Supplementary Note: Residue swaps in a nanobody directed at a DUF5333 domain-containing protein

Target, a DUF5333 domain-containing protein from Roseobacteraceae (possibly one domain of it): MSARLTYHVALIAMTLLATPALAQTQKLITEDTVIKEIMVQSLISTRLISECDTIAPRKAQLKKQTAEMVAYIDETGYGSAQIILLRDESYLAQLAQAADDMLSARGVDPNNTKALCAFGTAEIADKTALGKLMKNR

Starting binder, a nanobody (VHH) of 119 residues: EVQLLESGGGLVQPGGSLRLSCAASGRISSLFFMAWFRQAPGKERELVSEIYNEGAIFYADSVKGRFTISRDNSKNTLYLQMNSLKPEDTAVYYCNAIPQGGRRQGQYWGQGTLVTVSS

Structure prediction before any mutation:
């Protein structure tokens, strides 16, 4: 028996014996989906702005988005030891992958600049959450 | 590729002030997240302050009210104004930037500038 298989059996038994306590731990900031969604949306909008000559930033909206993240961090009580985890190279890679996955799920090839810019223009026209961060140049 | 170069460190007495600068080479935009970190001898690197792409700002509790982060996009430069310096602020200060518009999410670090707060 591998140590991995024995460990999995113990984990299953512990979930049956150890009642999860809803109040016991604050989740890691790297597992917070509110923060991840804001970060991914910032990546996609900023990428469109930088790669597409026809797309410009809505600067006040971009500032509002990141100010909301800062306020959320304060309200949730994440401290400096948690916030530094957002610089973890594996977390930064997860954000980049999640941005590509979102685009691919929408039928947009992340490596095709024409497709990216057409997507950005459509988001602006449809006034989606992403489109509200950008404007036509 | 972006390169970051910090300057403005030095020896200062408690209660004094210093202004750190971080000059970015290559094209950097207001869309980068930029931050100051510090590392004291024998300790782990810690976040001091971060400025997000359009000016939303975070400060670590240990520096609130004493330190001010700012960015001059026309000069492609990040600043840290440090007032009311204490011996516990002694550290190498590092500039950090995370581009938000690239295909790959990465980050850039400067080489650091030493701040010593001592009598």
């Amino acid at each position: 028996m591998s140590a991995r298989l024995t460990y999995h059996v113990a984990l299953i038994a512990m979930t049956l014996l150890a009642t999860p306590a809803l109040a016991q731990t604050q989740k890691l900031i790297t597992e917070d989906t509110v923060i991840k969604e804001i970060m991914v949306q910032s990546l996609i909008s900023t990428r469109l702005i930088s790669e597409c000559d026809t797309i410009a930033p809505r600067k006040a909206q971009l500032k509002k988005q990141t100010a909301e993240m800062v306020a959320y961090i304060d309200e949730t009580g994440y401290g400096s030891a948690q916030i530094i985890l957002l610089r973890d190279e594996s977390y930064l890679a997860q954000l980049a992958q999640a941005a590509d996955d979102m685009l691919s799920a929408r039928g947009v090839d992340p490596n095709n600049t024409k497709a990216l810019c057409a997507f950005g223009t459509a988001e602006i026209a449809d006034k989606t959450a992403l489109g509200k961060l950008m404007k036509n140049r | 590729e972006v390169q970051l170069l910090e300057s403005g460190g030095g020896l200062v007495q408690p209660g004094g002030s210093l202004r750190l600068s971080c000059a970015a080479s290559g094209r950097i935009s207001s869309l980068f997240f930029m931050a100051w970190f510090r590392q004291a001898p024998g300790k782990e690197r810690e976040l001091v302050s971060e400025i997000y792409n359009e000016g939303a700002i975070f400060y670590a509790d240990s520096v609130k009210g004493r330190f001010t982060i700012s960015r001059d996009n026309s000069k492609n430069t990040l600043y840290l104004q440090m007032n009311s310096l204490k011996p516990e602020d002694t550290a190498v200060y590092y500039c950090n930037a995370i581009p938000q518009g690239g295909r790959r999410q990465g980050q850039y670090w400067g080489q650091g500038t030493l701040v010593t707060v001592s009598s």

Both chains are numbered sequentially, so the nanobody positions do not follow an antibody numbering scheme. Every structure and every change in binding described here is a model's prediction; none has been measured.

The site on the target is mostly helical. It mixes hydrophobic side chains (M39, L43, L62, M69, V70, I83, I84) with basic ones (R47, K59, K63, R87), and the loop residues D53 and R137 lie at its edge. In the starting pose, the binder's CDR2 covers much of this surface: Y52 lies against the target's T66, M69 and V70, E54 against K59, L62 and K63, and F58 against I83. The binder's E50 forms a salt bridge with the target's R87, which also receives a hydrogen bond from N96 in CDR3. In CDR1, F33 rests on the target's M39. Each mutant below is compared with the parent, meaning the best design up to that point.

The first mutant combines F33I and A35L in CDR1 with Y52D in CDR2. It scores far below the parent, which is retained. In the parent, F33 covers the target's M39, A35 only grazes R87, and Y52 spans T66, M69 and V70. The model finds no reliable placement for the mutant, so its new contacts cannot be read. A plausible contributor is Y52D, which puts a small charged group where an aromatic ring had met hydrophobic side chains, but the three swaps are not separated.

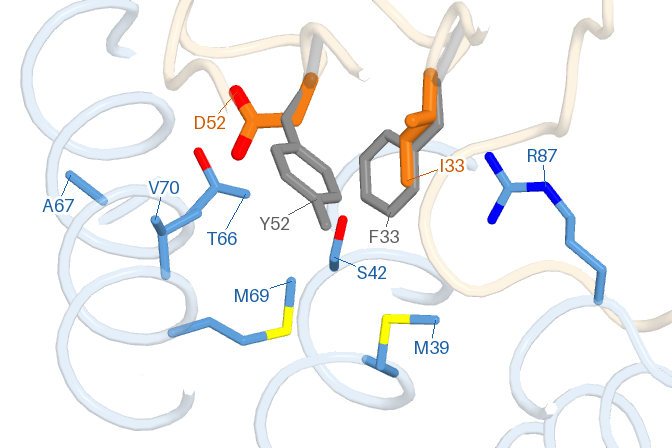
Close-up of Y52D and F33I, with the mutant laid onto the earlier design's pose; the old side chains are gray, the new ones orange, and the target's residues, including M39, T66, M69, V70 and R87, blue. In every panel, a dashed line is a polar contact in that particular model; the discussion ignores those that don't recur across predictions.

The next mutant carries a single swap in CDR2, G55R. It outperforms the parent in silico and becomes the new parent. G55 has no side chain and comes near only the target's K63. R55 lies along the target's T66, A67 and V70, probably because its long side chain can cover surface that glycine leaves bare. The whole pose also shifts: F33 now reaches the target's L86 and R87, while L31, F37 and L47 each give up a contact. The gain therefore may not come from R55's own contacts alone.

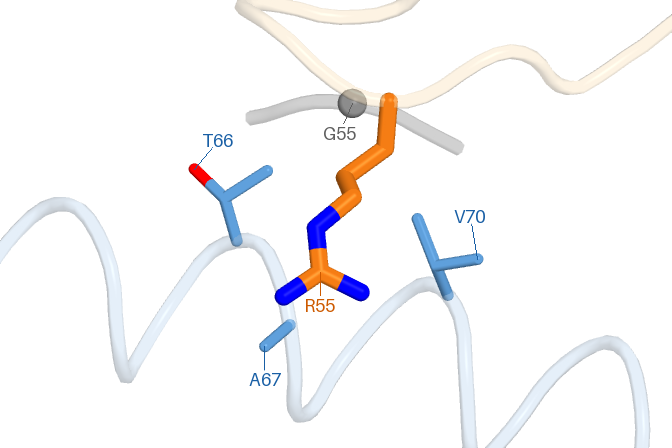
Close-up of G55R, with the old binder laid onto the new pose, showing the target's T66, A67 and V70.

Three CDR2 swaps follow together: Y52L, R55G and I57L. Computed binding goes up again, and this mutant becomes the parent, with glycine restored at position 55. R55's packing disappears, and Y52's contacts with the target's T66 and M69 give way to a hydrogen bond from the backbone of L52 to T66. L57 touches both M69 and I83, where I57 touched only I83. The pose moves as well, bringing the binder's R27 into a salt bridge with the target's D53 and S30 against S50. Leucine's flexible side chain may suit this hydrophobic patch, but the data do not show which swap is responsible.

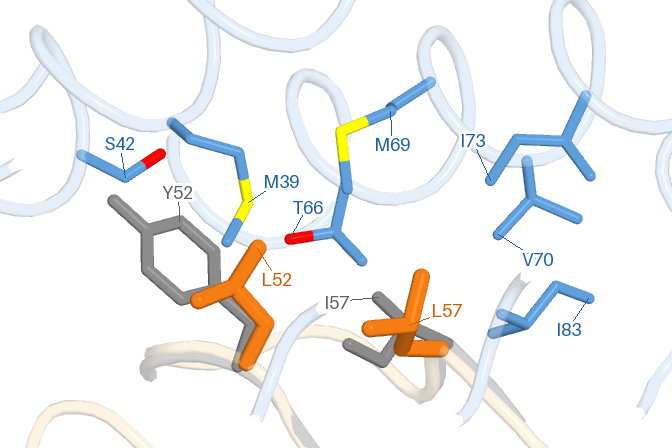
Close-up of Y52L and I57L, with the old binder laid onto the new pose, showing the target's M39, S42, T66, M69, V70, I73 and I83.

L57V tests one of those positions alone. The calculation strongly disfavors it, and the parent stands. Where L57 packs against the target's M69 and I83, V57 only brushes V70. Valine is shorter than leucine, which probably leaves it unable to fill the same space. The R27–D53 salt bridge, the S30 contact with S50 and the backbone hydrogen bond from L52 to T66 are lost too, so the effect extends beyond the altered side chain.

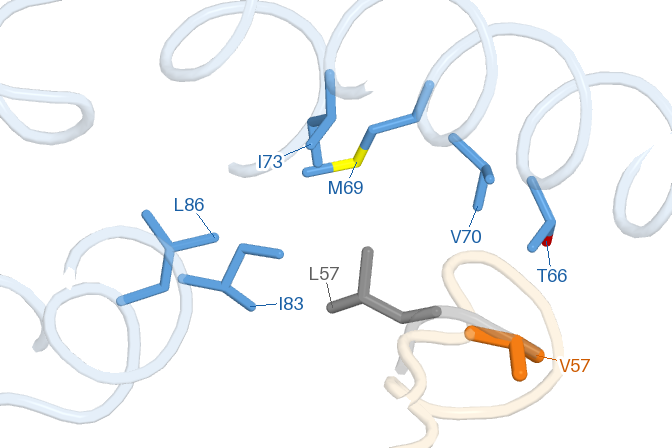
Close-up of L57V, showing the target's T66, M69, V70, I73, I83 and L86.

The next mutant joins S30A in CDR1 to E50K and L52Y in CDR2, the last of these restoring the starting residue. Its predicted affinity is far lower, and the parent is unchanged. In the parent, S30 sits against the target's S50, E50 pairs with R87, and L52 bonds to T66 through its backbone. None of these can be traced in the mutant, whose pose is not modelled with confidence. E50K replaces an acid with a base opposite the target's arginine, so charge repulsion is a likely factor, though not one isolated here.

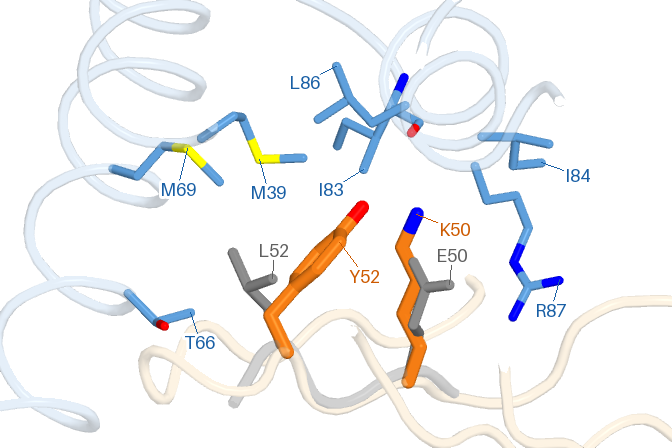
Close-up of L52Y and E50K, with the mutant laid onto the earlier design's pose, showing the target's M39, T66, M69, I83, I84, L86 and R87.

A35S, E54T and F58G are made together in the mutant that comes next, and it too scores far below the parent, which carries on. S35 gains a hydrogen bond to the target's R87. T54 gains one to T66 and keeps L62, but loses E54's contacts with K59 and K63. F58 had packed on the target's S80, I83 and I84; G58 hardly meets I83. Loss of the aromatic side chain is a reasonable suspect, although E54T may also contribute.

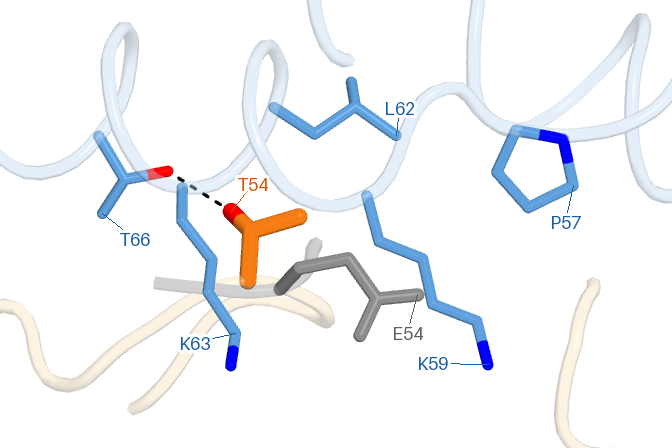
Close-up of E54T, showing the target's P57, K59, L62, K63 and T66.

With G55A in CDR2 and Q100I and Q107E in CDR3, the mutant underperforms the parent in silico, by a plain rather than a large margin, and is set aside. Locally, each swap appears to add something: A55 packs on the target's K63 and T66, I100 on T46 and R47, and E107 turns a hydrogen bond with R87 into a salt bridge. Elsewhere, R27 loses D53, S30 loses S50 and F32 loses T46. The new contacts do not explain the lower score; the losses at CDR1 may.

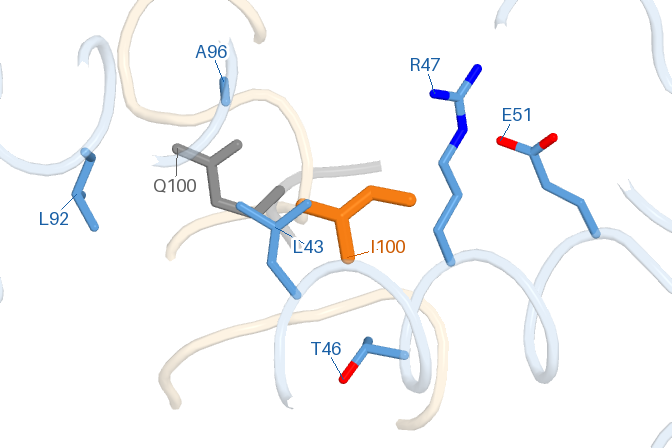
Close-up of Q100I, showing the target's L43, T46, R47, E51, L92 and A96.

N53V, a single CDR2 swap, scores level with the parent, which is kept. The side chain of N53 hydrogen-bonds to the backbone of the target's S42 and to T46, and also packs on L62. V53 keeps only the L62 contact. Valine cannot replace those polar interactions, so the model seems to give them little net weight, perhaps because the hydrophobic contact persists.

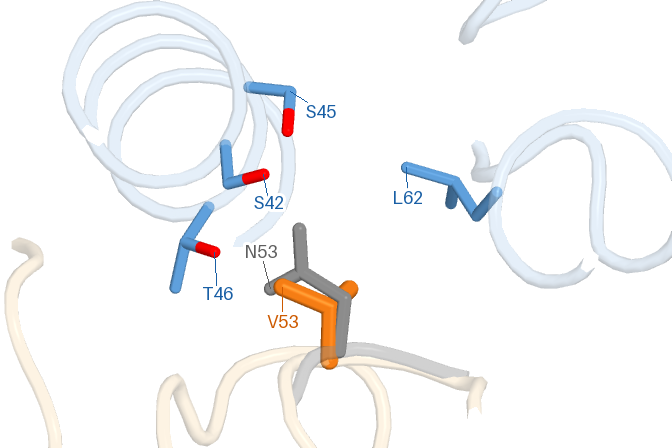
Close-up of N53V, showing the target's S42, S45, T46 and L62.

The mutant with F32T in CDR1, E54W in CDR2 and I98M in CDR3 is heavily disfavored by the calculation, leaving the parent in place. F32 had covered the target's M39, S42, L43 and T46, whereas T32 has no steady contact. W54 retains E54's three neighbors and adds P57, and M98 still packs on R87 and L92. The clearest local loss is therefore at F32, where a small polar side chain replaces a large aromatic one, but the pose also shifts and R27 parts from D53.

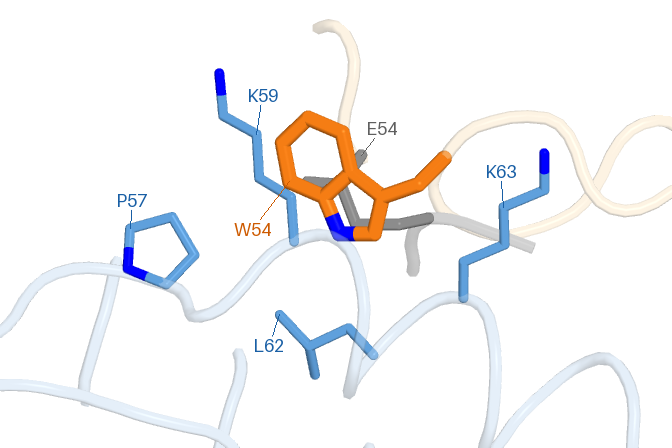
Close-up of E54W, showing the target's P57, K59, L62 and K63.

G55E, tried alone, takes computed binding far down, and the parent remains. This is surprising from the local contacts: E55 packs on the target's K63, T66 and A67, and its negative charge lies near a lysine. Nothing at position 55 accounts for the result. The mutant does lose the R27–D53 salt bridge, the S30 contact with S50 and the N53 hydrogen bond to T46, so the cost may arise away from the swap.

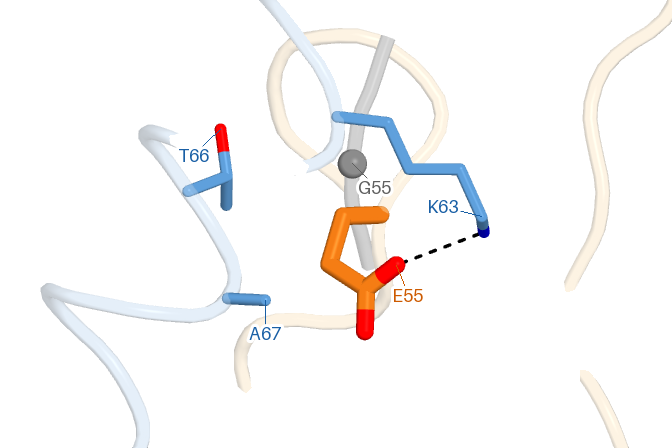
Close-up of G55E, showing the target's K63, T66 and A67.

F58Y, another single CDR2 swap, leaves predicted affinity about the same, and the parent is not replaced. Y58 packs on the target's S80, I83 and I84, exactly as F58 does. The two side chains share an aromatic ring, which probably explains why the added hydroxyl makes little difference.

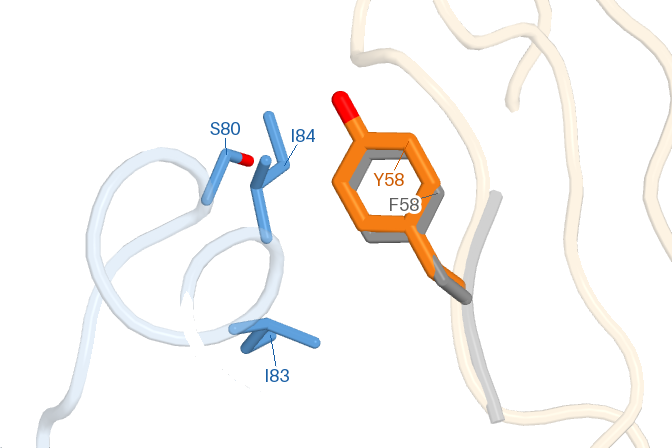
Close-up of F58Y, showing the target's S80, I83 and I84.

S29D in CDR1, E54T in CDR2 and I98L in CDR3 together give a mutant that falls far short of the parent in the computed ranking, so the parent holds. S29 had only grazed the target's I49 and P57, and D29 makes no lasting contact. T54 keeps K63 but loses K59 and L62, while L98 no longer holds the R87 and L92 contacts of I98. E54T shortens the side chain and removes its charge beside two lysines, a likely handicap, but the swaps cannot be ranked against each other.

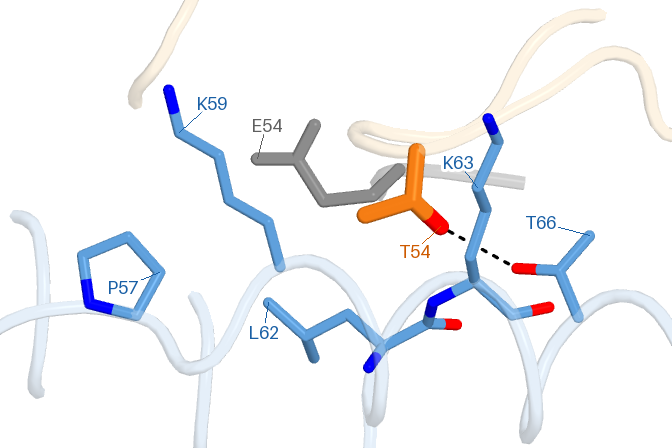
Close-up of E54T, showing the target's P57, K59, L62, K63 and T66.

S30G and F33I in CDR1 are next combined with N53V in CDR2. The mutant scores plainly below the parent, which stays. G30 loses the target's S50, and I33 only skims R87 where F33 had packed on M39, L86 and R87. V53 now bonds to T66 through its backbone. Since N53V alone was neutral, the deficit more likely comes from the CDR1 swaps or the combination, with loss of the F33 ring a reasonable candidate.

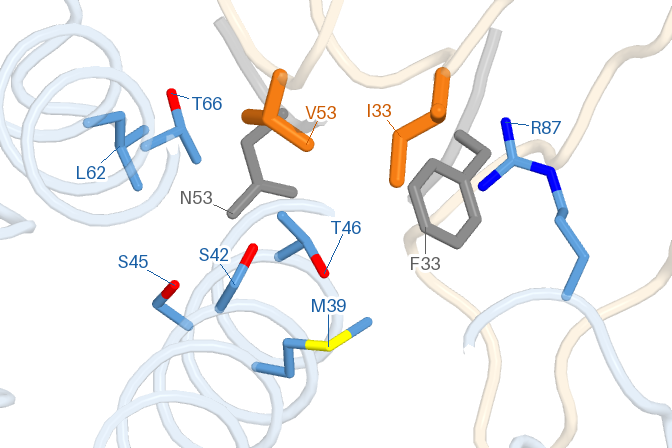
Close-up of N53V and F33I, showing the target's M39, S42, S45, T46, L62, T66 and R87.

In the mutant with S29K, F32T and N53L, predicted affinity is much lower, and the parent is retained. K29 merely grazes the target's S50. T32 is left with faint contacts to L43 and T46, while L53 packs on T46 and L62 without N53's hydrogen bonds. As in the earlier mutant with F32T, an aromatic surface is lost from CDR1, which may well matter, though again in company.

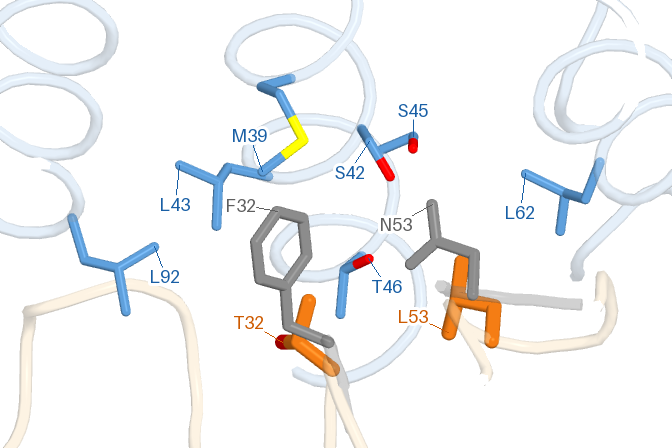
Close-up of N53L and F32T, showing the target's M39, S42, L43, S45, T46, L62 and L92.

S29F, F32Q and A35E, all in CDR1, make a mutant that the calculation places far below the parent, so the parent is not displaced. E35 gains a salt bridge with the target's R87, and F29 just touches S50. Q32 packs only on L43, having lost M39, S42 and T46. The extra charge pairing does not rescue the score; glutamine's polarity at a largely hydrophobic contact is one possible reason.

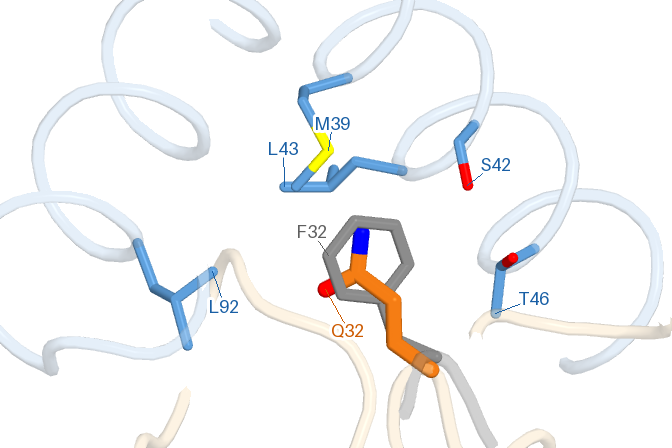
Close-up of F32Q, showing the target's M39, S42, L43, T46 and L92.

The overall best is thus the mutant that brought in Y52L, R55G and I57L. It differs from the starting binder only by Y52L and I57L, and its predicted affinity is far higher than the start's.

Final binder: EVQLLESGGGLVQPGGSLRLSCAASGRISSLFFMAWFRQAPGKERELVSEILNEGALFYADSVKGRFTISRDNSKNTLYLQMNSLKPEDTAVYYCNAIPQGGRRQGQYWGQGTLVTVSS

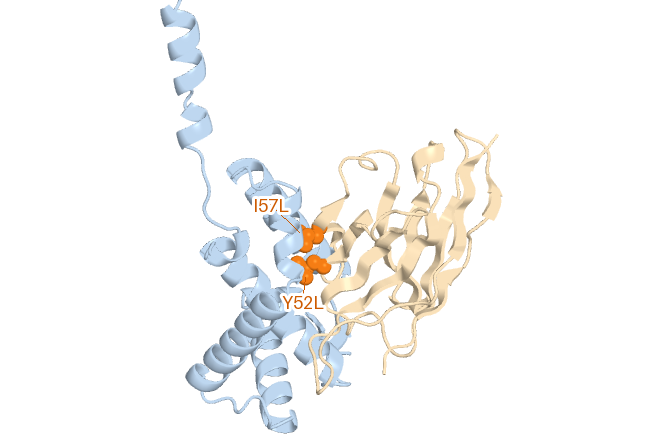
The whole final complex, with the target in pale blue, the binder in pale orange, and the side chains that differ from the start as orange spheres.

For this target, the predictions favor a binder that lays hydrophobic side chains over the helices and places acids beside the basic residues. Position 57 gives the clearest lesson: leucine reaches the target's M69 and I83, and valine alone is costly. Position 58 favors an aromatic side chain, with phenylalanine and tyrosine equivalent; glycine appears only in a poor combination. F32 and F33 look worth keeping as aromatics over M39 and its neighbors, but their replacements were always tested alongside other swaps. Leucine at 52 belongs to the best design, yet its separate value is unknown.

E50, facing the target's R87, and E54, between K59 and K63, suit acidic side chains, although changes at both were tested only in combinations. I98 is likewise best kept for now. Position 53 tolerates asparagine or valine. Position 55 depends on context: arginine helped the starting binder, glycine is in the best design, and glutamate is strongly disfavored there. Finally, every lower-scoring mutant with a readable pose, when compared with the final design, loses the salt bridge between the binder's R27 and the target's D53, while the two neutral ones keep it. That is a correlation, not proof of cause, but it favors preserving the CDR1 placement and distrusting a swap judged only by the contacts it adds locally.